# Sequential mutation of a minibinder against an SRPBCC domain-containing protein

The target was an SRPBCC domain-containing protein from *Oligoflexus*.

Target sequence: MVMPSMFQAEVQDSLVIQASKRQVFNTLLQWSTFPEWNPYITRIDGKPEVGQDINVVFFMGMGPRMPLRCKVLTADAQKTTLSWEYKAPLPWLYTAQHSFVIQEIHPGQCQITQKEAMQGLFACRLLGFLHGILRKRFQLMHAALRKQVKRSAA

Starting binder sequence: DEAESILRVILFFVDRMSEEKRKEIAELIKEAIKIVKKALKNNNKKPEAKEEVLRMLEKILKRLLK

In silico complex, binder last:
């Protein structure tokens, strides 16, 4: 069934970090540290290898944690990309692709972009208040990542 | 039970939204219920999953309407 555009959504945020793309990507892959610093993705269990199942725990700032079993789509150290997919048991209910892309602007300066592309009933555009909350979570995570990159470099 | 985790988050935020927003979203959930029911008529694959989705949507609608 083809989804009407009202059941598709995309949320993204970007931040410039004064560090190499390698430094930022390495920090992003240190999943064991996430409970200590990451305000949005509080835990990931699994390996960052294409095709692997991972358990990703999201926190929207209040309320219950949201653990989701995802599948890694990309984990490319050369392109500094990491992405995974979530599929609800009934795909038209909710599917989502979550990605991180880190692009070098200048030596020692890069931009991270986090994006979630969503499809299905729970991606409904009239639930835009949830999408705004999600964008704020991306922003908070990016600020925390910037701080964590500094700590890792020290 | 990943669907339950998503449902709990949705219901948490539903409880905290304005009545005006609840009414707007309730109409959307009614449309979603119609879509699920039509899918059950037209496609018999995995009817248990579709029935579970329907139960979730009905819980959301009930909470939206109090």
């Amino acid at each position: 069934m083809v989804m009407p555009s009202m059941f598709q959504a995309e949320v993204q945020d970007s931040l410039v970090i004064q560090a190499s793309k390698r430094q930022v990507f390495n920090t992003l892959l240190q999943w064991s540290t996430f409970p200590e610093w990451n305000p949005y993705i509080t835990r990931i269990d699994g390996k960052p290898e294409v095709g692997q199942d991972i358990n990703v725990v999201f926190f929207m700032g209040m309320g219950p944690r949201m653990p989701l079993r995802c599948k890694v789509l990309t984990a490319d150290a050369q392109k500094t990309t990491l992405s995974w997919e979530y599929k609800a048991p009934l795909p038209w209910l909710y599917t989502a692709q979550h990605s991180f892309v880190i692009q070098e602007i200048h030596p020692g300066q890069c931009q991270i972009t986090q994006k979630e592309a969503m499809q299905g009933l729970f991606a409904c555009r009239l639930l835009g208040f949830l999408h705004g909350i999600l964008r704020k979570r991306f922003q908070l995570m990016h600020a925390a990542l910037r701080k964590q990159v500094k700590r890792s470099a020290a | 039970d990943e669907a339950e985790s998503i449902l709990r988050v949705i219901l948490f935020f539903v409880d905290r939204m304005s009545e005006e927003k609840r009414k707007e979203i309730a109409e959307l959930i009614k449309e979603a219920i119609k879509i699920v029911k039509k899918a059950l008529k037209n496609n018999n694959k995995k009817p248990e999953a579709k029935e579970e989705v329907l139960r979730m949507l009905e819980k959301i609608l009930k909470r939206l309407l109090k």

Both the structures and the effects on binding described here were computed with a structure prediction model, which scored each interface; nothing was measured.

## I6A and L57R

The effect of I6A and L57R on binding was predicted to be detrimental relative to the starting design, which remained the parent. Ile6, on the binder's first helix, had packed against the target's Met66, Leu68, Tyr86 and Phe122. Leu57, on the third helix, had only grazed Leu121 and Phe122. Neither Ala6 nor Arg57 was placed reliably at the interface. Alanine was probably too small to fill the space left by isoleucine, although the contribution of L57R could not be separated.

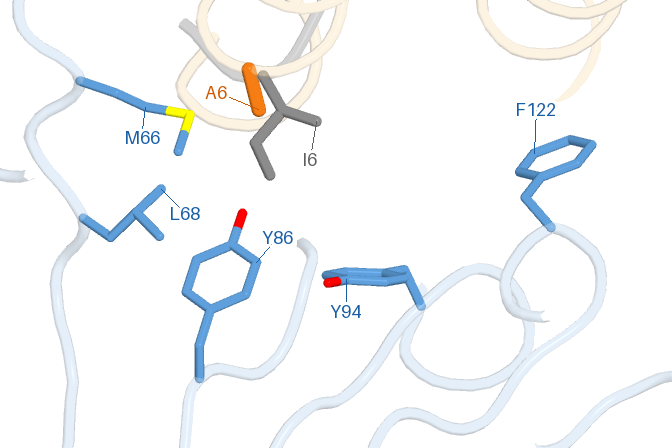
Close-up of I6A, with the old side chain in gray, the new one in orange and the target's Met66, Leu68, Tyr86, Tyr94 and Phe122 in blue. Throughout, dashed lines are the polar contacts of just the one model drawn; the text goes by what most predictions agree on, which may be fewer bonds.

## I6F and I10E

With I6F and I10E, the binder was predicted to hold the target less firmly than the parent did, and the parent was retained. Both positions lie on the first helix. Ile6 had rested on Met66, Leu68, Tyr86 and Phe122 of the target, and Ile10 on Phe122. The model gave no dependable position for either replacement. A negative charge at position 10 probably suited the nonpolar ring of Phe122 poorly, but the two mutations were not tested apart.

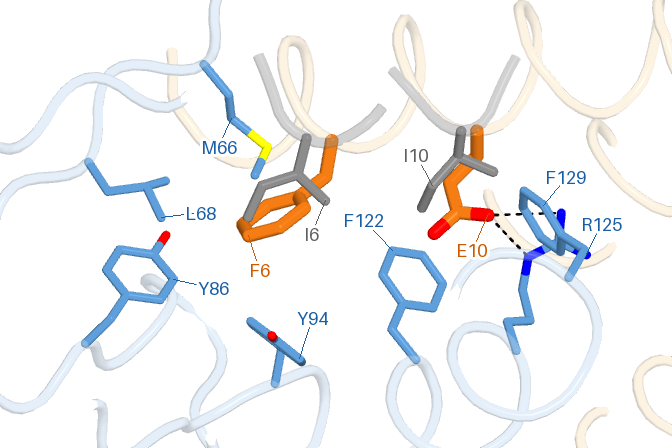
Close-up of I6F and I10E beside the target's Met66, Leu68, Tyr86, Tyr94, Phe122, Arg125 and Phe129.

## E2L

E2L — predicted call: no difference from the parent, which was kept. Glu2, near the start of the first helix, had packed against the target's Leu68, Arg69 and Tyr86, and its side chain had hydrogen-bonded to the backbone of Arg69. Leu2 gave up these contacts and packed against Pro67 instead. Elsewhere, the binder's Leu28 lost its contact with Leu126. The contacts alone do not show why these losses carried no predicted cost.

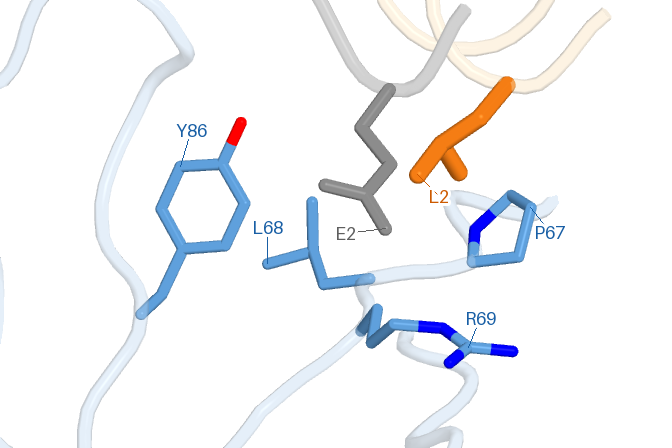
Close-up of E2L with the target's Pro67, Leu68, Arg69 and Tyr86.

## I6R and I35V

As a result of I6R and I35V, affinity was predicted to decrease relative to the parent, which stayed in place. Ile6 had again supplied nonpolar contacts to the target's Met66, Leu68, Tyr86 and Phe122. Ile35, on the second helix, had made only slight contact with the target's Phe7. Neither new side chain settled into a trustworthy position. A charged arginine was probably a poor substitute for isoleucine among largely nonpolar neighbors, though I35V was changed at the same time.

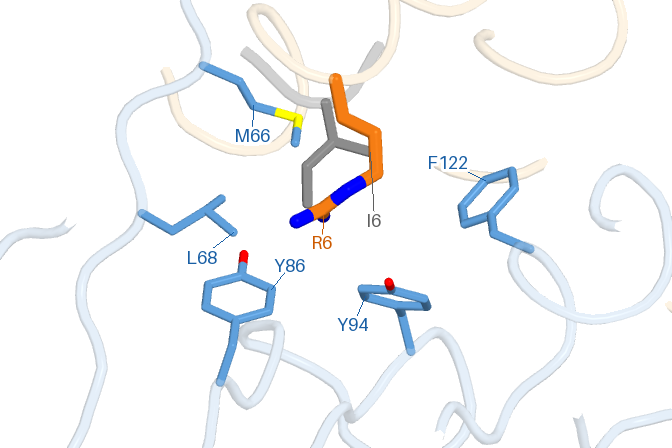
Close-up of I6R with the target's Met66, Leu68, Tyr86, Tyr94 and Phe122.

## F12L

The effect of F12L on binding was predicted to be detrimental, and the parent was not replaced. Phe12, on the first helix, had packed against Met62, Gly63 and Pro64 in a loop of the target. Leu12 could not be positioned there with confidence. Because this mutation was tested alone, the predicted loss can be assigned to it. Leucine is also nonpolar, so the loss of the broad aromatic ring is the likelier reason.

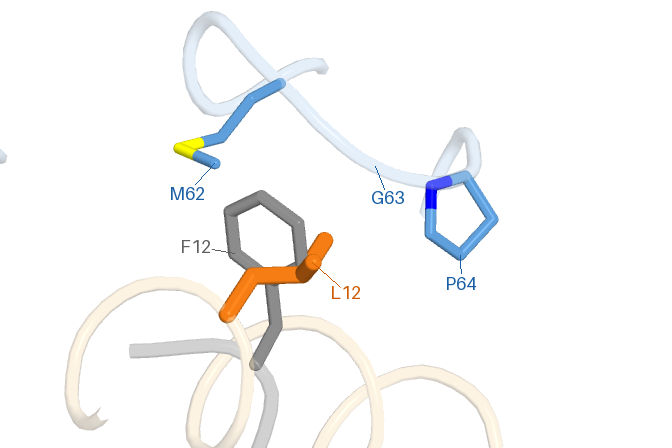
Close-up of F12L with the target's Met62, Gly63 and Pro64.

## A3L and E24D

With A3L and E24D, the binder was predicted to hold the target more firmly than the parent did, and this design became the new parent. Neither Ala3, on the first helix, nor Glu24, on the second, had kept a steady contact with the target. Leu3 packed against Pro89. Asp24 formed a salt bridge with Arg125 and a hydrogen bond to it through its own backbone. Nonpolar packing and charge pairing plausibly both helped, but the gain cannot be divided between the mutations.

Neighboring contacts also moved. Glu2 gained a hydrogen bond to Tyr86 but no longer packed against Arg69, Val9 reached Pro64, and Ile6 lost Tyr86. Leu28 exchanged Leu126 for Phe122.

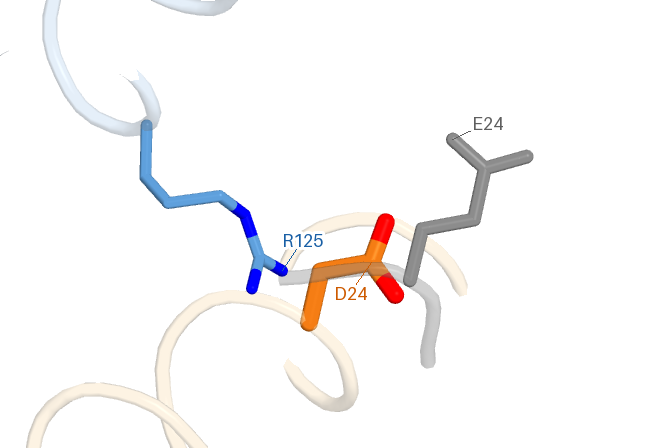
Close-up of E24D with the target's Arg125.

## E2T and R8F

E2T and R8F — predicted call: much worse than the parent, which was therefore kept. Glu2 had hydrogen-bonded to the target's Tyr86, while Arg8, also on the first helix, had just brushed Pro64. Neither Thr2 nor Phe8 was modelled in a reliable place. Loss of the Tyr86 hydrogen bond may have contributed, but it seems a small change beside so large a predicted drop, and the pair does not reveal which mutation was responsible.

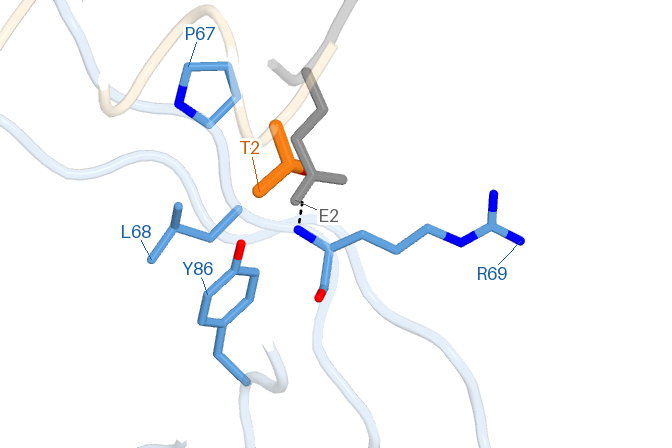
Close-up of E2T with the target's Pro67, Leu68, Arg69 and Tyr86.

## E2S

As a result of E2S, affinity was predicted to increase over that of the parent, and the serine was carried forward. Glu2 had hydrogen-bonded to Tyr86. Ser2 packed against the target's Leu68 and Tyr86, and its side chain hydrogen-bonded to the backbone of Arg69. A small, uncharged polar group probably suited this mixed surface.

The binder's Ser5 also gained packing on Met66 and a side-chain hydrogen bond to the backbone of Pro67, and Ile6 regained Tyr86. Against these gains, Val9 lost Pro64 and Val36 lost Trp92.

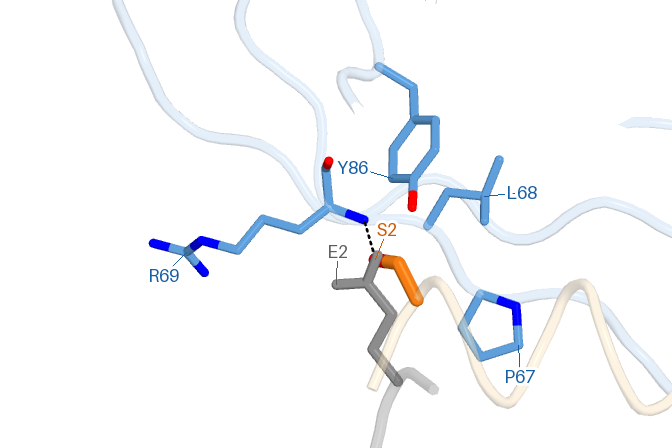
Close-up of E2S with the target's Pro67, Leu68, Arg69 and Tyr86.

## S5D and F12Q

The effect of S5D and F12Q on binding was predicted to be strongly detrimental, and the parent was retained. Ser5 had packed against the target's Met66 and Pro67 and hydrogen-bonded to the backbone of Pro67. Phe12 had covered Met62, Gly63 and Pro64. Both replacements lacked a dependable placement. Loss of the aromatic ring probably contributed, since F12L alone was also predicted to weaken binding, but the share due to S5D remains unknown.

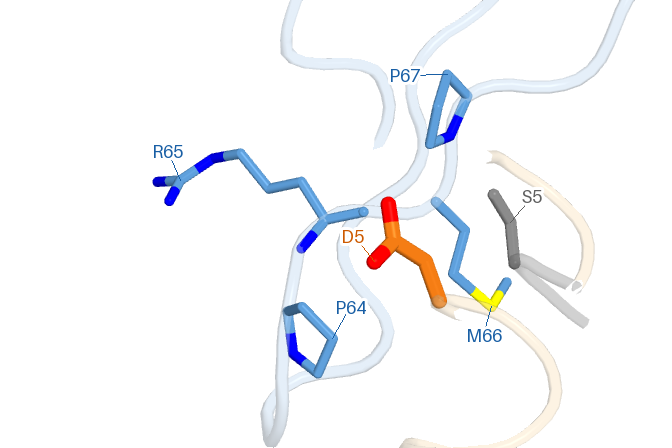
Close-up of S5D with the target's Pro64, Arg65, Met66 and Pro67.

## I6V and V9T

With I6V and V9T, the binder was predicted to hold the target about as firmly as the parent did, and the parent was unchanged. Val6 kept the contact with Met66 but lost those with Leu68 and Tyr86. Thr9 stayed against Met66, as Val9 had. Elsewhere, Glu31 gained a salt bridge with Arg125, whereas Phe13 lost Phe129, and Ile29 and Leu57 both lost Phe122. These gains and losses may have offset one another.

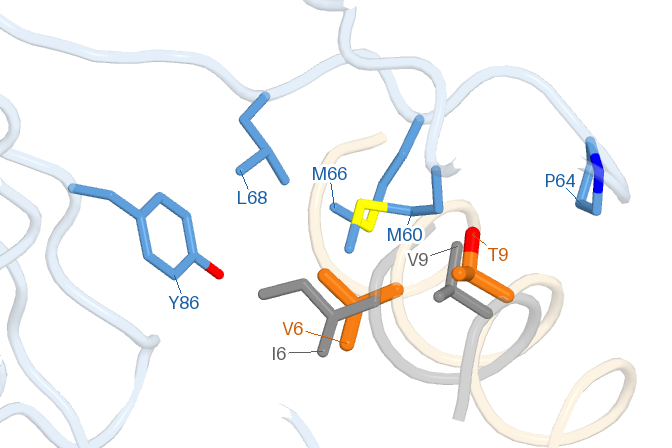
Close-up of I6V and V9T with the target's Met60, Pro64, Met66, Leu68 and Tyr86.

## E4I and S5N

E4I and S5N — predicted call: better than the parent, so both mutations were adopted. Position 4, on the first helix, had no steady contact with the target before or after the change. Asn5 preserved the side-chain hydrogen bond to the backbone of Pro67 and still packed against that residue, though its packing on Met66 was lost. Asparagine, like serine, is polar and uncharged, which may explain why the hydrogen bond survived; it does not explain the gain.

Other contacts shifted as well. Leu3 gained a hydrogen bond from its backbone to Tyr86, Ile6 reached Tyr94, and Ile10 reached Leu126. Ile35 lost Leu121, while Lys50 and Val53 lost Leu90. The effects of E4I and S5N were not separated.

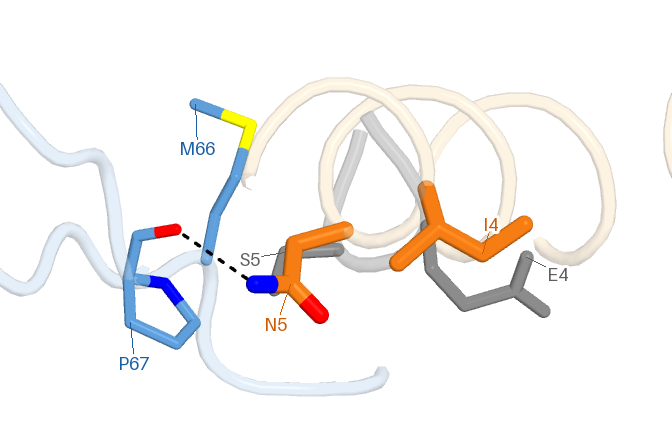
Close-up of E4I and S5N with the target's Met66 and Pro67.

## E19K and R22K

As a result of E19K and R22K, affinity was predicted to hold at about the level of the parent, which was kept. Both positions are on the second helix, and neither had a steady contact with the target before or after mutation. E19K reversed a charge, whereas R22K preserved one. Their distance from the interface probably accounts for the small effect.

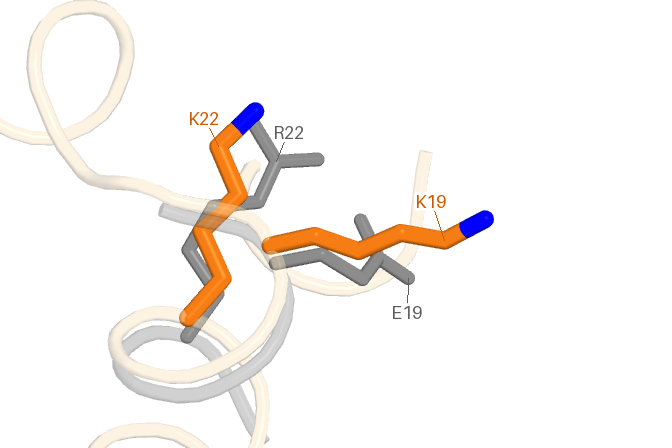
Close-up of E19K and R22K, with no target residue near enough to be drawn.

## L3Y and E31Y

The effect of L3Y and E31Y on binding was predicted to be detrimental, and the parent was kept. Leu3 had packed against Pro89 and Leu93, with a backbone hydrogen bond to Tyr86. Tyr3 kept that bond and the contact with Pro89, lost Leu93, and added packing on Tyr86 and Ala88. On the second helix, Tyr31 packed against Leu121 just as Glu31 had. The contacts do not account for the predicted loss, nor do they show which tyrosine caused it.

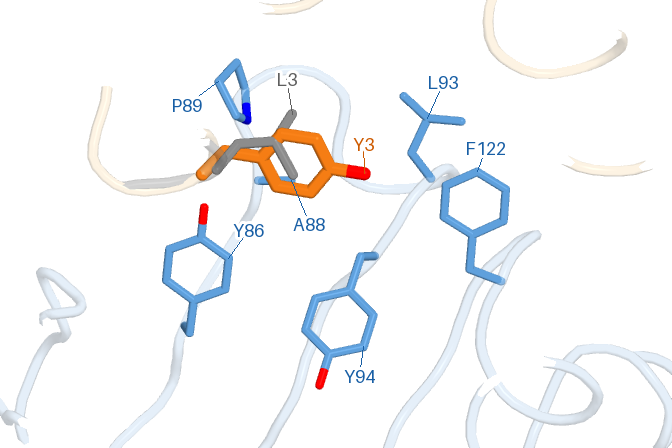
Close-up of L3Y with the target's Tyr86, Ala88, Pro89, Leu93, Tyr94 and Phe122.

## I35R and A39E

With I35R and A39E, the binder was predicted to hold the target more firmly than the parent did, and the design replaced it. On the second helix, Ile35 had lightly touched Leu90 and Leu121, and Ala39 had lightly touched Leu90. Arg35 now packed against the target's Trp92, while Glu39 both packed against Trp92 and hydrogen-bonded to it. Longer side chains with polar ends probably suited a residue that offers both a broad ring and a polar group.

Val36 also regained Trp92 and Ile10 regained Phe122, while Ala32 lost Phe122. The two mutations were tested only together.

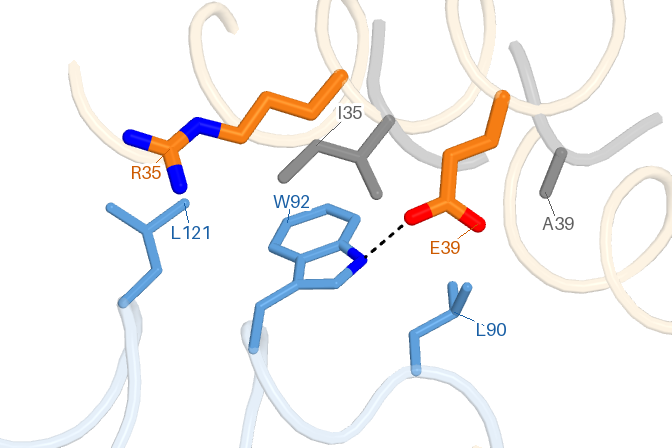
Close-up of I35R and A39E with the target's Leu90, Trp92 and Leu121.

## I6V and K21E

I6V and K21E — predicted call: no real difference from the parent, which remained in place. Ile6 had packed against Met66, Leu68, Tyr86 and Tyr94; Val6 kept only Met66 and Tyr94. Lys21, on the second helix, had no steady contact, whereas Glu21 packed against Phe129. Leu3 lost Leu93. Valine is nonpolar like isoleucine, which may be why the shorter side chain was tolerated.

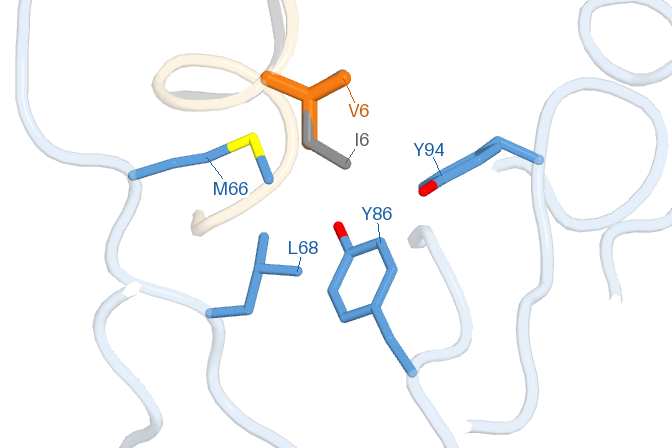
Close-up of I6V with the target's Met66, Leu68, Tyr86 and Tyr94.

## I29V

As a result of I29V, affinity was predicted to remain about the same as in the parent, which was not replaced. Ile29, on the second helix, had packed against Phe122, and Val29 did likewise. Ala32 and Leu57 gained contact with Phe122, while Leu7 lost it. Preserving a nonpolar side chain against this aromatic residue probably kept the effect small.

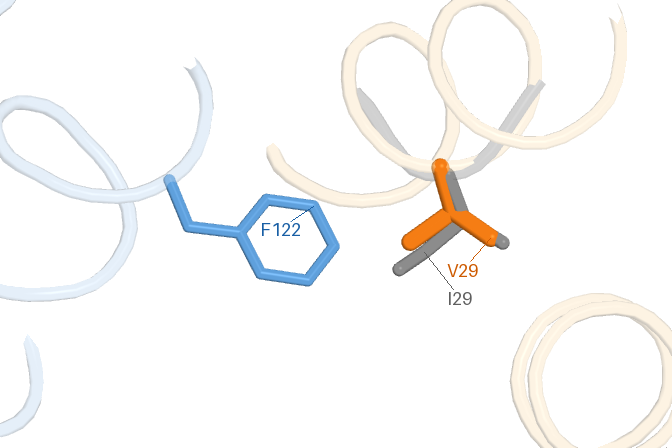
Close-up of I29V with the target's Phe122.

## D24E and E31M

The effect of D24E and E31M on binding was predicted to be neutral, and the parent was retained. Glu24 maintained the salt bridge that Asp24 had formed with Arg125 and also packed against it. Met31 kept the contact of Glu31 with Leu121. The negative charge at position 24 was conserved, which probably explains why its pairing with Arg125 persisted.

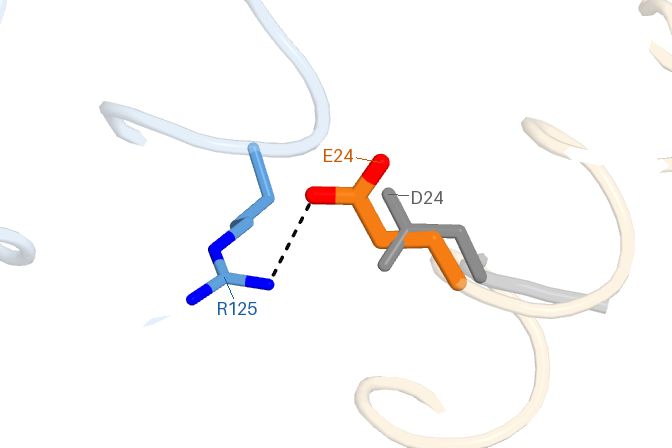
Close-up of D24E with the target's Arg125.

## R16K and I29V

With R16K and I29V, the binder was predicted to hold the target just as firmly as the parent did, and the parent stayed unchanged. Lys16, at the end of the first helix, packed against Met62 as Arg16 had. Val29 made only a light contact with Phe122, but Ala32 and Leu57 gained contact with that residue as Leu7 lost it. This redistribution may have balanced the weaker contact at position 29.

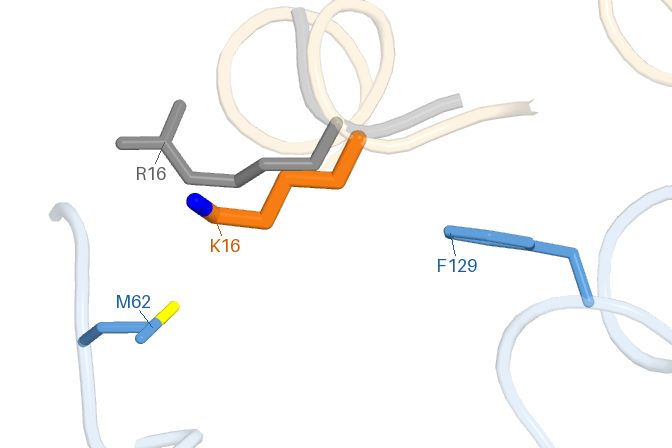
Close-up of R16K with the target's Met62 and Phe129.

## I25F

I25F — predicted call: no difference from the parent, which was kept. Ile25, on the second helix, had packed against Leu126. Phe25 retained that contact and added one with Arg125. Both side chains are nonpolar, which may explain why Leu126 accommodated either, but the extra contact brought no predicted benefit.

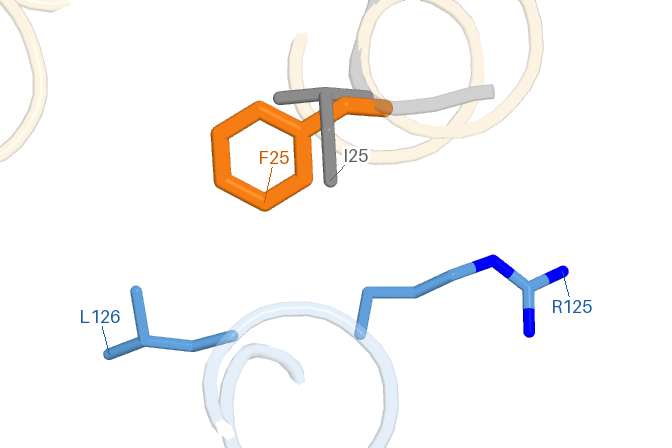
Close-up of I25F with the target's Arg125 and Leu126.

## The final design

The best design overall was the one that introduced I35R and A39E, which also carried E2S, A3L, E4I, S5N and E24D. It was predicted to bind far better than the starting design, and its interface was modelled with confidence.

Final binder sequence: DSLINILRVILFFVDRMSEEKRKDIAELIKEAIKRVKKELKNNNKKPEAKEEVLRMLEKILKRLLK

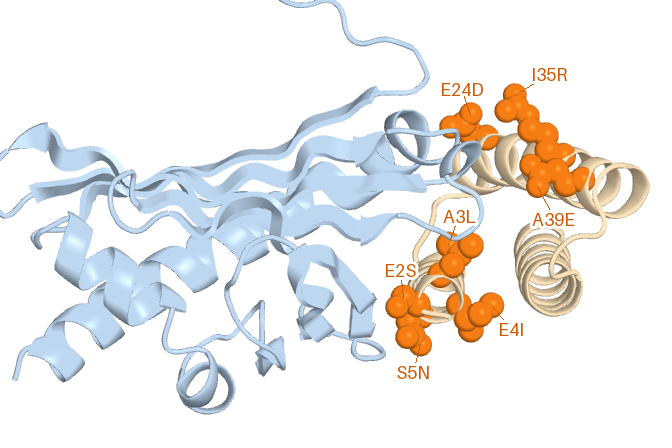
The whole final complex, with the target in pale blue, the binder in pale orange and the side chains that differ from the start shown as orange spheres.

## What this target wants from a binder

The predictions favored a binder whose first two helices carry the interface. On the first helix, Phe12 should be kept: it covered Met62, Gly63 and Pro64, and leucine alone was predicted to weaken binding. Position 6 appears to need a medium-sized aliphatic side chain for the pocket around Met66, Leu68 and Tyr86. Isoleucine served well and valine was tolerated, whereas alanine, phenylalanine and arginine all appeared in weaker designs, each alongside a second mutation. Ile10 supplied nonpolar contacts to Phe122 and Leu126, and the one design with glutamate there was predicted to be worse.

At the start of that helix, small polar side chains that reach the target's backbone were favored. Serine at position 2 was supported by a test of its own. Asparagine at position 5 kept the hydrogen bond to Pro67, but its benefit was never separated from that of E4I. Aspartate there is best avoided provisionally, since it was tested only with the loss of Phe12. Leucine at position 3 belonged to a favorable pair, and tyrosine to an unfavorable one.

On the second helix, an acidic residue at position 24 paired with Arg125, and aspartate and glutamate looked interchangeable. Arginine at position 35 and glutamate at position 39 were favored together for their contacts with Trp92. Nonpolar side chains suited positions 25 and 29, where the modest changes tried made little predicted difference. Positions 19 and 22 lay away from the target and seem free to serve other needs.